# Antibody substitutions against a Vibrio nucleotidyltransferase domain

The target is a nucleotidyltransferase domain-containing protein from Vibrio parahaemolyticus, possibly represented here by just one domain.

Target sequence: MEMEKLNLDHLPLQKALVESAYNAFVNEENVIAAVLLGSLSSGKGDRVSDADVVVFTKNNFHKNAEPCFAQSEANREIFYRLEGDHNEMAHFKKYIFNDLTSAEIHCLDLSEPFKLSKPFIILFDKDEFIN

The site is mostly loops, with many acidic side chains, some lysines and a few hydrophobic residues. The binder is an antibody Fv.

Starting sequence: VH: QVQLQQSDAELVKPGASVKISCKASGYTFTVYSMHWAKQKPEQGLEWIGYINTNNGDTKYNEKFKGKATLTADKSSSTAYMQLNSLTSEDSAVYFCKREYIPHWGQGTTLTVSS VL: DIQMTQSPASLSVSVGETVTITCRASENVSILLAWYQQKQGKSPQLLVYAGSKLADGVPSRFSGSGSGTQYSLKINSLQSEDFGSYYCQHAYSSPYTFGGGTRLEIK

Predicted structure:
Amino acid sequence: MEMEKLNLDHLPLQKALVESAYNAFVNEENVIAAVLLGSLSSGKGDRVSDADVVVFTKNNFHKNAEPCFAQSEANREIFYRLEGDHNEMAHFKKYIFNDLTSAEIHCLDLSEPFKLSKPFIILFDKDEFIN
Amino acid sequence: QVQLQQSDAELVKPGASVKISCKASGYTFTVYSMHWAKQKPEQGLEWIGYINTNNGDTKYNEKFKGKATLTADKSSSTAYMQLNSLTSEDSAVYFCKREYIPHWGQGTTLTVSS
Amino acid sequence: DIQMTQSPASLSVSVGETVTITCRASENVSILLAWYQQKQGKSPQLLVYAGSKLADGVPSRFSGSGSGTQYSLKINSLQSEDFGSYYCQHAYSSPYTFGGGTRLEIK
Repeated sequence: MEMEKLNLDHLPLQKALVESAYNAFVNEENVIAAVLLGSLSSGKGDRVSDADVVVFTKNNFHKNAEPCFAQSEANREIFYRLEGDHNEMAHFKKYIFNDLTSAEIHCLDLSEPFKLSKPFIILFDKDEFIN
Repeated sequence: QVQLQQSDAELVKPGASVKISCKASGYTFTVYSMHWAKQKPEQGLEWIGYINTNNGDTKYNEKFKGKATLTADKSSSTAYMQLNSLTSEDSAVYFCKREYIPHWGQGTTLTVSS
Repeated sequence: DIQMTQSPASLSVSVGETVTITCRASENVSILLAWYQQKQGKSPQLLVYAGSKLADGVPSRFSGSGSGTQYSLKINSLQSEDFGSYYCQHAYSSPYTFGGGTRLEIK
């Protein structure tokens, strides 16, 4: 499990956001992998850093992930939420929470080409599809 | 090391039920679904269904609805398949299989004889 | 339901030849496709997963390729231990159907 390489003990609020996303998606049959992008993945994060997560799905789950989003939002007060589609195969939600932390969760269907570049941390990868 | 150990071969009479077990080791049981397949002698493979080992949700091939019932026990890391109302058409080798990355059990031979 | 059309159904070939087996899916399976080898009387064994990744311990003479709806398994320089049956299976959506199989026999 690649999550063990991620050390966010100095950023407990951001750590909780990443763990919430992990737990919301990891056990779903139609979810194959998830990665953390951005400054939190590179060790350059701070208290205002965004928890930027990409989740790879199959069987059109990107359009049916509302229970997972609801679980990731649980016990959090949302100041602002934006959702939309990057295209037919990619759905996202972006959040600012009342504690001024922020997160982005992007659900990408595996049929859509995606190139991972730069620093990222694998949260989970069930089929070693990213490695 | 991922291992799937299935229960021993069964010889049963028509109309009976059997419960085949598949004990998993070497990985986190609840993260990966358990799938089952049927193979008659000298024939191809048929997918029966899967169980989400975390919450118990199942999906079945329509051909096997009513024939097969899948369950899982998290505490023993064991998946089960019960086959009901057996006929000679149910005589086959049955495999459990983890997804993802696929790993196969050794198979359980079921013989239904009159 | 996604249908898997595997070809050829059987082959007779000699040791040292190169073999290609194909699977066509009726719908996009997004590289969620595996290839299995099955020796008579044994369980299937994983050769290739995620369309092209070799499973641990599988000789490099085996390779998988493809994307979308078209996938191939290639065996270079066939060895005597390679005879048996080969199956593809997609893992994109229920039902997770298998190809019909390819029986590889020594000529």

Numbering is sequential along each chain. H: and L: mark the antibody's heavy and light chains, and target residues have no prefix. Initially, CDR-H3 lies against Ile32, Lys58 and the Lys126–Glu128 stretch, the other heavy-chain loops reach Asn27 and Glu29, and the light chain meets Lys58, Asn59 and the loops around Leu110 and Phe129.

All structures and binding effects described here are computed rather than measured. Each mutant is compared with the parent sequence, the best design up to that point.

## Mutant 1: H:P102R + L:I31M

What happens when a CDR-H3 proline becomes arginine and a CDR-L1 isoleucine becomes methionine?

Result: The modelled interface improves, and both substitutions are kept. H:Pro102 has no stable contact, whereas arginine forms a salt bridge with Asp127, and neighbouring H:Ile101 gains a backbone hydrogen bond to the same residue. L:Met31 gives up the isoleucine's packing against Phe129. The new charge pair is a plausible cause, though this mutant cannot separate the two changes.

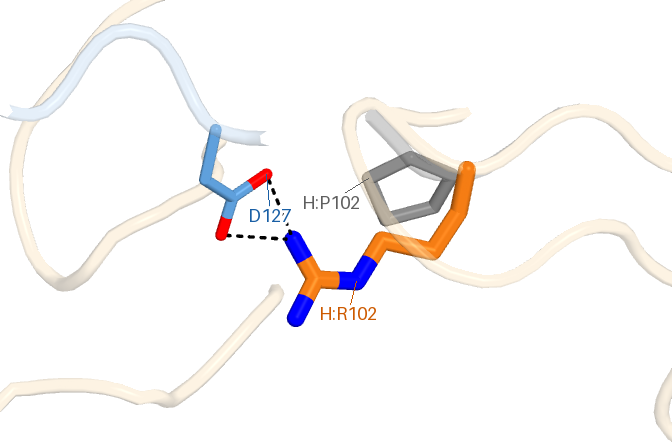
H:P102R beside Asp127, with the old side chain gray, the new one orange and the target residue blue. These views use one predicted model apiece and draw its polar contacts as dashes; the text counts only contacts that most of the models share.

## Mutant 2: H:R102I

How does isoleucine compare with arginine at this CDR-H3 position?

Result: Predicted affinity is lower, so arginine stays. The salt bridge to Asp127 disappears, and isoleucine finds no lasting contact of its own. Recovered light-chain contacts with Asp109 and Leu110 do not compensate. This single substitution suggests that a long, positive side chain suits the acidic loop.

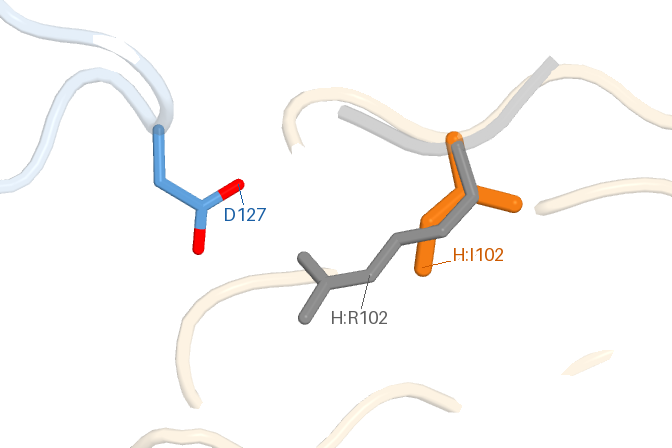
H:R102I shown with Asp127.

## Mutant 3: H:R102Y + L:A91F

What is the effect of placing aromatic rings in both CDR-H3 and CDR-L3?

Result: The mutant is inferior by the score and is dropped. H:Tyr102 only grazes Asp127 and cannot replace the salt bridge. L:Phe91 keeps alanine's backbone hydrogen bond to Lys58, but L:Tyr96 loses its bond to that lysine. Losing arginine again is a likely cost, while the phenylalanine's share is unknown.

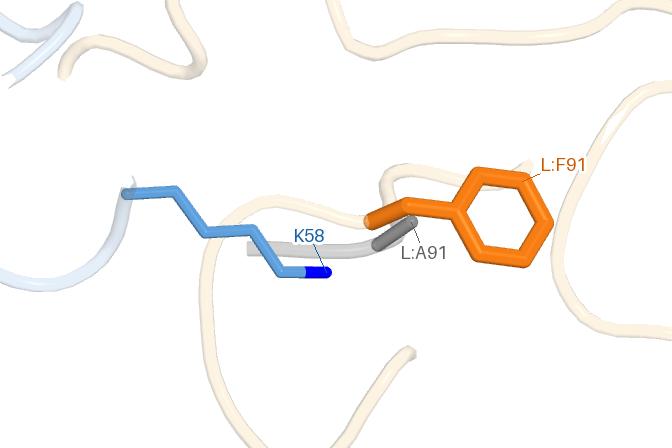
L:A91F shown with Lys58.

## Mutant 4: H:N54Y + L:Y96I

What follows from adding a tyrosine to CDR-H2 while replacing one in CDR-L3 with isoleucine?

Result: The pair is predicted to be deleterious, and the parent sequence stands. H:Tyr54 rests against Asn27 as asparagine does. L:Ile96 has no hydroxyl and loses the tyrosine's hydrogen bonds to Glu29 and Lys58. H:Tyr100 also stops packing against Ile32, Lys126 and Asp127, so the disturbance appears to spread into CDR-H3.

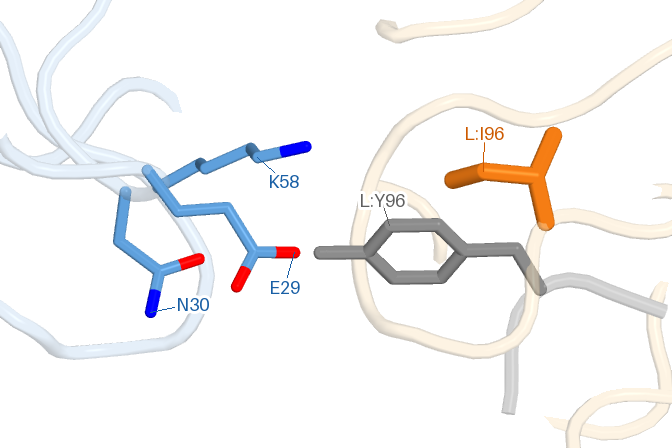
L:Y96I with Glu29, Asn30 and Lys58.

## Mutant 5: L:S30G

What does removing a serine side chain from CDR-L1 do?

Result: This is a better predicted binder and becomes the parent sequence. Serine packs against Ser111, while glycine merely brushes Leu110 and Ser111, so local contacts do not explain the gain. Farther away, H:Arg98 forms a salt bridge with Asp127 and H:Glu99 with Lys126, and H:Tyr100 trades a hydrogen bond to Lys58 for one to the Val31 backbone. Glycine's small size and flexibility may let the Fv settle differently.

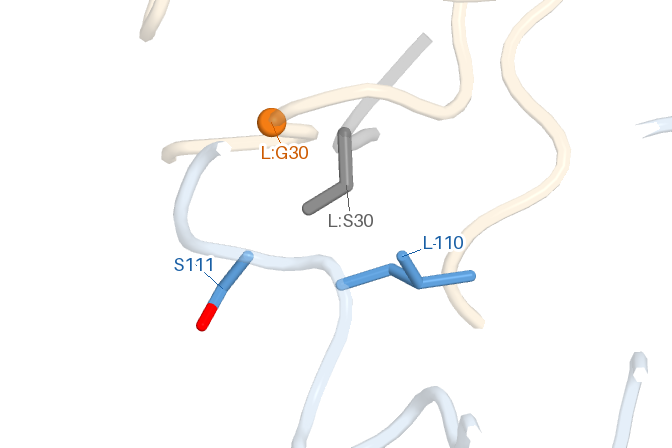
L:S30G with Leu110 and Ser111.

## Mutant 6: H:S33D + L:Y96W

How does the design respond to aspartate in CDR-H1 and tryptophan in CDR-L3?

Result: Predicted affinity is far lower, and neither change is kept. In the parent sequence, H:Ser33 lightly touches Glu29 and L:Tyr96 hydrogen-bonds to Lys58. The mutant cannot be placed reliably on the target, so its contacts are unknown. Repulsion from Glu29 and a bulkier ring without a hydroxyl are possible causes.

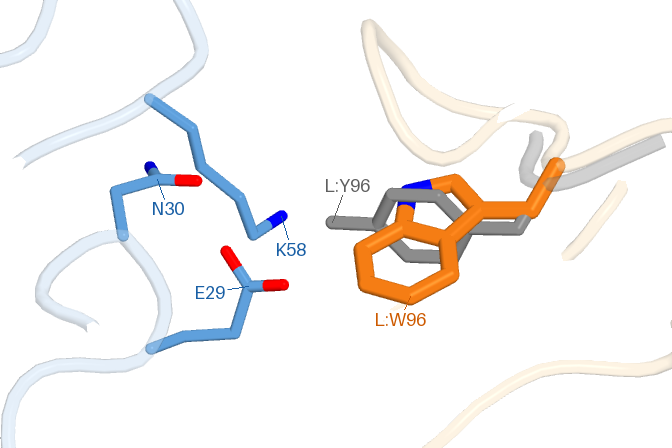
L:Y96W, laid onto the parent's pose, with Glu29, Asn30 and Lys58.

## Mutant 7: H:Y32W + L:S93I

What comes of larger, more hydrophobic side chains in CDR-H1 and CDR-L3?

Result: The mutant is far inferior by the score and is set aside. In the parent sequence, H:Tyr32 lies against Lys126 and L:Ser93 against Asn59. No trustworthy arrangement emerges for the new complex, so crowding at these polar residues is only a conjecture.

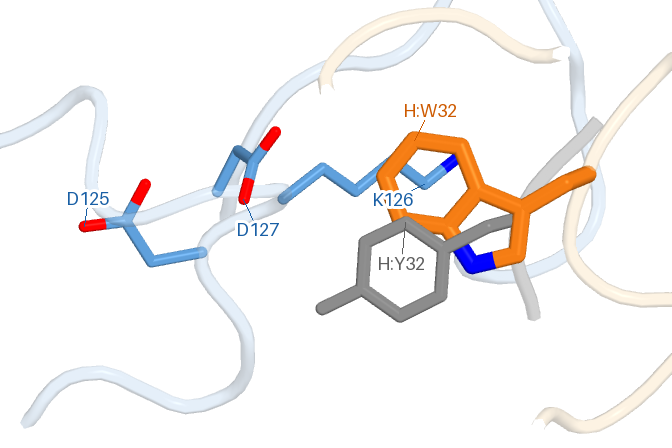
H:Y32W with Asp125, Lys126 and Asp127.

## Mutant 8: H:E99S

What happens when a CDR-H3 glutamate becomes a small, neutral serine?

Result: The substitution is predicted to be beneficial and is carried forward. The salt bridge to Lys126 is lost, and serine only skims Glu29 and Asp127. However, H:Tyr32 and H:Arg98 gain hydrogen bonds to the Lys126 backbone, while CDR-H2 lets go of Asn27. Holding a negative charge near Glu29 and Asp127 may cost more than the salt bridge returns.

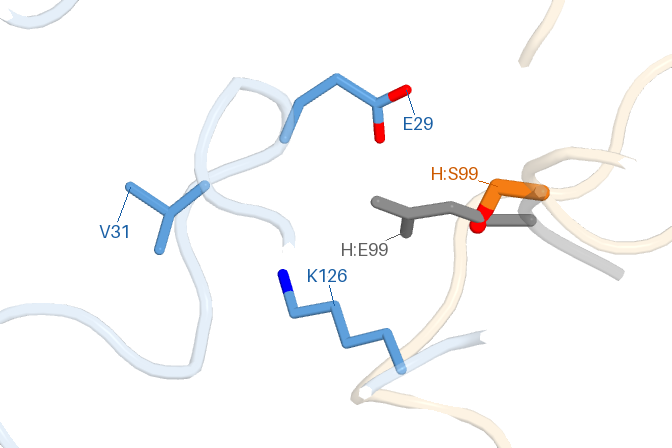
H:E99S with Glu29, Val31 and Lys126.

## Mutant 9: H:Y50H + L:N28K

How do histidine in CDR-H2 and lysine in CDR-L1 fare together?

Result: Predicted affinity is higher, and both enter the parent sequence. Where H:Tyr50 simply packs against Glu29, histidine makes a hydrogen bond. L:Lys28 exchanges asparagine's hydrogen bond to the Ser111 backbone for a salt bridge with Glu112. Each gives a target carboxylate a suitable partner, so either or both may be responsible.

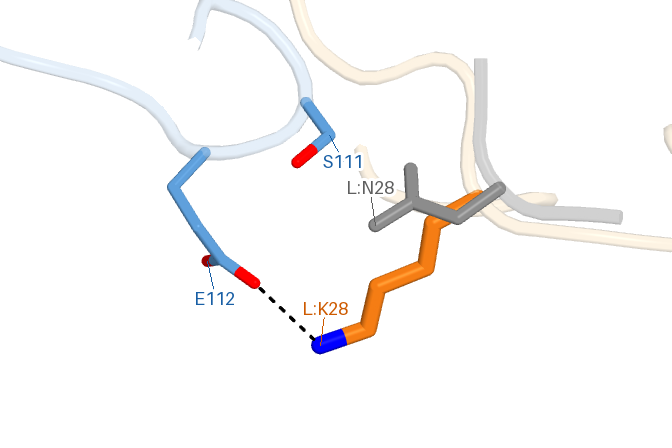
L:N28K with Ser111 and Glu112.

## Mutant 10: H:H103Y

What does tyrosine do in place of histidine at the end of CDR-H3?

Result: The change is predicted to be roughly neutral, and histidine is retained. Both rings make only glancing contact with Asp127. H:Arg102 loses a hydrogen bond to the Glu128 backbone at little apparent cost. The position seems peripheral to the interface.

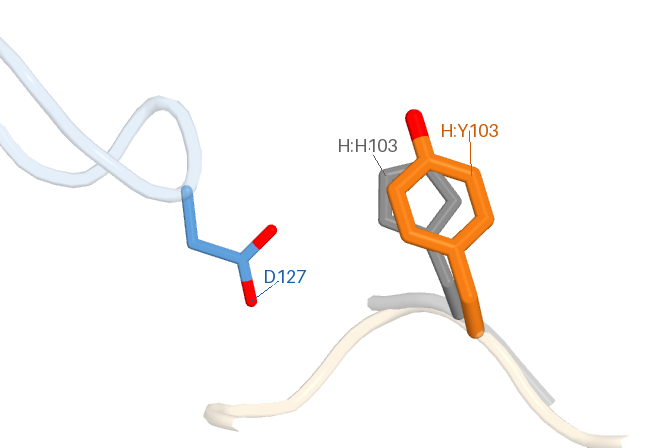
H:H103Y shown with Asp127.

## Mutant 11: H:R98H + L:Y92W

What if a CDR-H3 arginine becomes histidine and a CDR-L3 tyrosine becomes tryptophan?

Result: The modelled interface deteriorates sharply, and the parent sequence stays. Shorter and mostly uncharged, H:His98 loses both the salt bridge to Asp127 and the hydrogen bond to the Lys126 backbone. L:Trp92 still packs around Lys58, Asn59 and Ser111, and its backbone bonds to Lys58, but the tyrosine's hydrogen bonds to Asn59, Asn60 and Asp109 are gone. Packing alone seems a poor replacement for these polar links, although the cost cannot be divided between the substitutions.

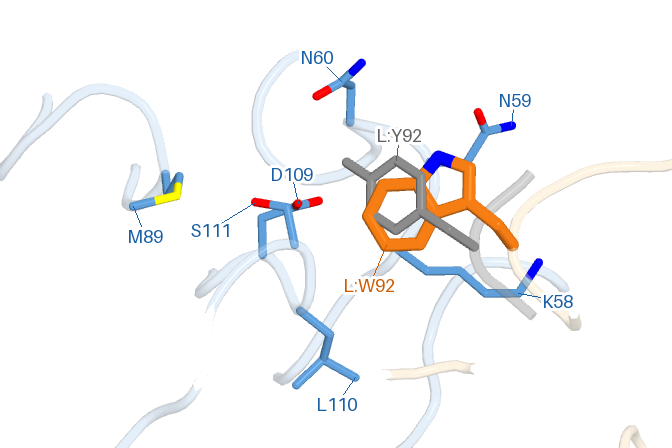
L:Y92W among residues including Lys58, Asn59, Asn60, Asp109 and Ser111.

## Mutant 12: H:Y100R

How does arginine perform in place of tyrosine in the middle of CDR-H3?

Result: It makes a much poorer predicted binder, so tyrosine remains. H:Tyr100 hydrogen-bonds to the backbones of Glu29 and Val31 and nestles among Ile32, Lys58, Lys126 and Asp127. Arginine still touches Ile32 and gains a salt bridge with Asp127, but it loses those hydrogen bonds and brings positive charge close to Lys58. Meanwhile, H:Arg98 loses its own bridge to Asp127. Even on an acidic target, this spot appears to need a neutral, polar ring.

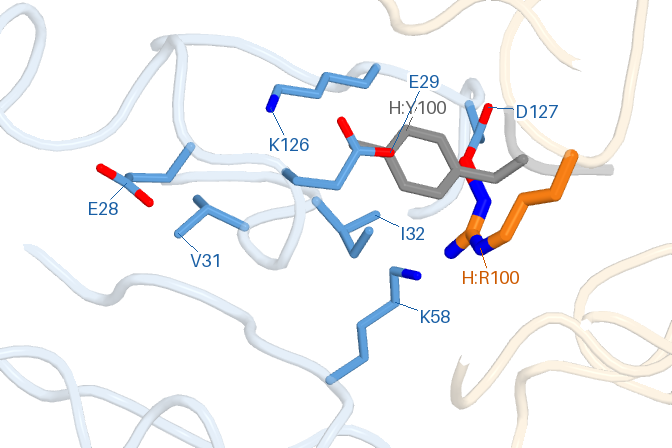
H:Y100R among residues including Glu29, Val31, Ile32, Lys58 and Asp127.

## Mutant 13: L:L32D + L:Y96D

What is the effect of introducing aspartates into CDR-L1 and CDR-L3?

Result: The pair is predicted to be strongly deleterious and is discarded. L:Leu32 packs against Lys58, Leu110 and Phe129, whereas aspartate keeps only Leu110. L:Asp96 loses the tyrosine's hydrogen bond to Lys58. Neither carboxylate pairs with that lysine, so the mutant probably pays to bring charge into the interface while also giving up hydrophobic contact.

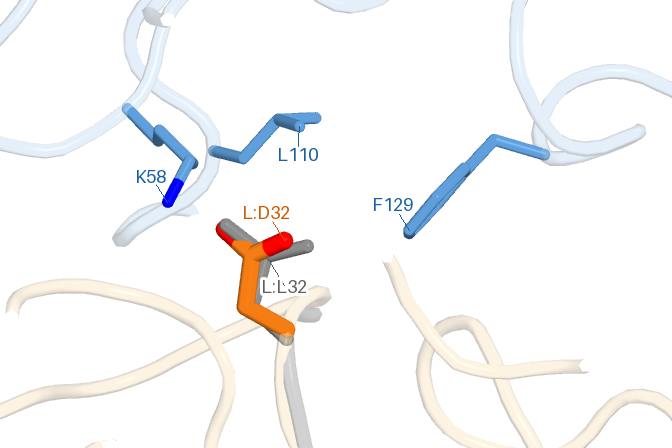
L:L32D with Lys58, Leu110 and Phe129.

## Mutant 14: H:R98I + L:Y49L

How do aliphatic side chains fare in CDR-H3 and the light-chain framework?

Result: Predicted affinity is much lower, leaving the parent sequence unchanged. H:Ile98 keeps neither of arginine's links to Lys126 and Asp127. L:Leu49 swaps a hydrogen bond to Asn131 for packing against Glu128, and H:Tyr100 loses interactions with Glu29, Ile32 and Lys58. Together with mutant 11, this suggests that H:Arg98 matters, although neither mutant changes it alone.

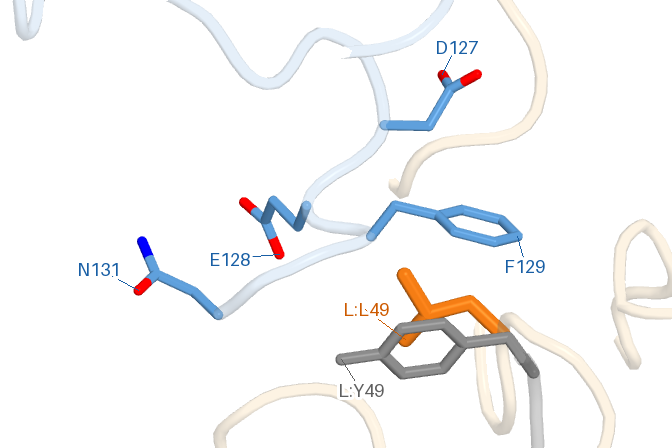
L:Y49L with Asp127, Glu128, Phe129 and Asn131.

## Mutant 15: H:S33Y + H:Y100V

What happens when CDR-H1 gains a tyrosine and the CDR-H3 tyrosine becomes valine?

Result: The modelled interface deteriorates, and the pair is not kept. H:Tyr33 leans on Glu28 and Glu29 in place of serine's hydrogen bond to Glu29. H:Val100 scarcely reaches Lys58 and loses the rest of the tyrosine's network. New contacts, including a salt bridge from H:Lys59 to Glu29, may explain why the setback is smaller than with H:Y100R.

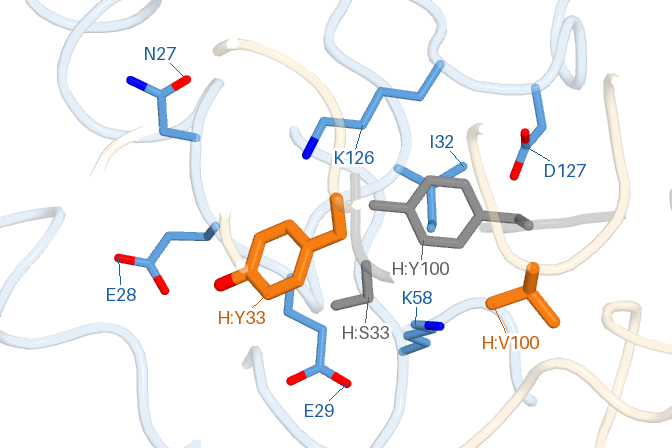
H:Y100V and H:S33Y with residues including Glu28, Glu29, Ile32, Lys58 and Asp127.

## Mutant 16: H:S33D

What does the CDR-H1 aspartate do on its own?

Result: The mutant is a poorer predicted binder, so serine stays. The hydrogen bond to Glu29 gives way to marginal contact, as might be expected between carboxylates. H:Lys59 gains a salt bridge with Glu29, but H:Tyr32 and H:Tyr100 lose interactions with Lys126. The larger setback in mutant 6 hints that L:Y96W adds its own cost, though the parent sequences differ.

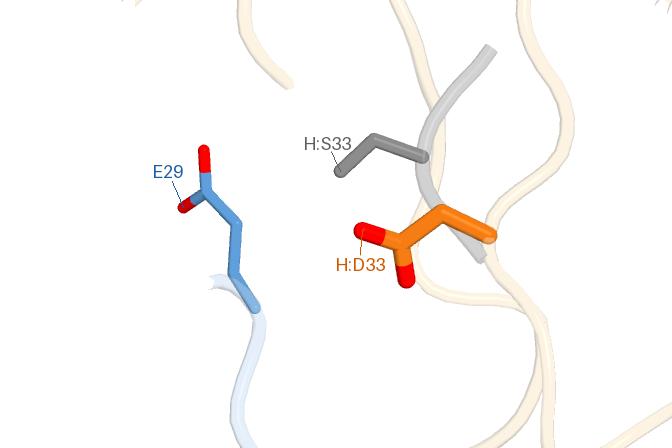
H:S33D shown with Glu29.

## The resulting design

The best design is mutant 9, which carries H:Y50H + H:E99S + H:P102R + L:N28K + L:S30G + L:I31M. It is far superior to the starting sequence by the score, and its interface is predicted with confidence.

Final sequence: VH: QVQLQQSDAELVKPGASVKISCKASGYTFTVYSMHWAKQKPEQGLEWIGHINTNNGDTKYNEKFKGKATLTADKSSSTAYMQLNSLTSEDSAVYFCKRSYIRHWGQGTTLTVSS VL: DIQMTQSPASLSVSVGETVTITCRASEKVGMLLAWYQQKQGKSPQLLVYAGSKLADGVPSRFSGSGSGTQYSLKINSLQSEDFGSYYCQHAYSSPYTFGGGTRLEIK

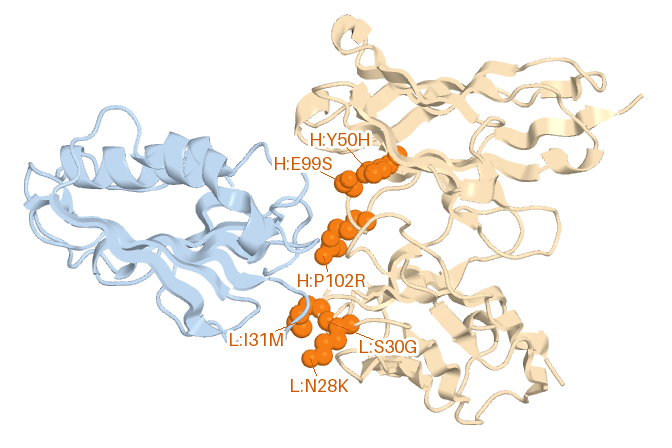
The whole final complex, with the target pale blue, the binder pale orange and side chains that differ from the start as orange spheres.

## What this target wants from a binder

The predictions favor an interface centred on CDR-H3. H:Tyr100 supplies a ring that packs between Ile32 and the lysines, along with hydrogen bonds to the target backbone. H:Arg98 and H:Arg102 offer long, positive side chains to the loop around Asp127. In the final model, H:Arg98 holds the salt bridge, while H:Arg102 packs and hydrogen-bonds along Asp127 and Glu128. Single substitutions support H:Tyr100 and H:Arg102 directly, as well as small, neutral residues at H:Ser33, H:Ser99 and L:Gly30.

Around this core, where the evidence comes from paired substitutions, the models favor matched polar partners: H:His50 for Glu29, L:Lys28 for Glu112, L:Tyr92 for Asn60 and Asp109, and L:Tyr96 for Lys58. Hydrophobic side chains fit near Leu110, where L:Leu32 also covers Phe129 and L:Met31 comes to rest against Pro113 and Phe114.

The predictions argue against acidic residues near Glu29 and Asp127, positive charge in place of H:Tyr100 beside Lys58, and trading hydrogen-bonding tyrosines or arginines for hydrophobic bulk.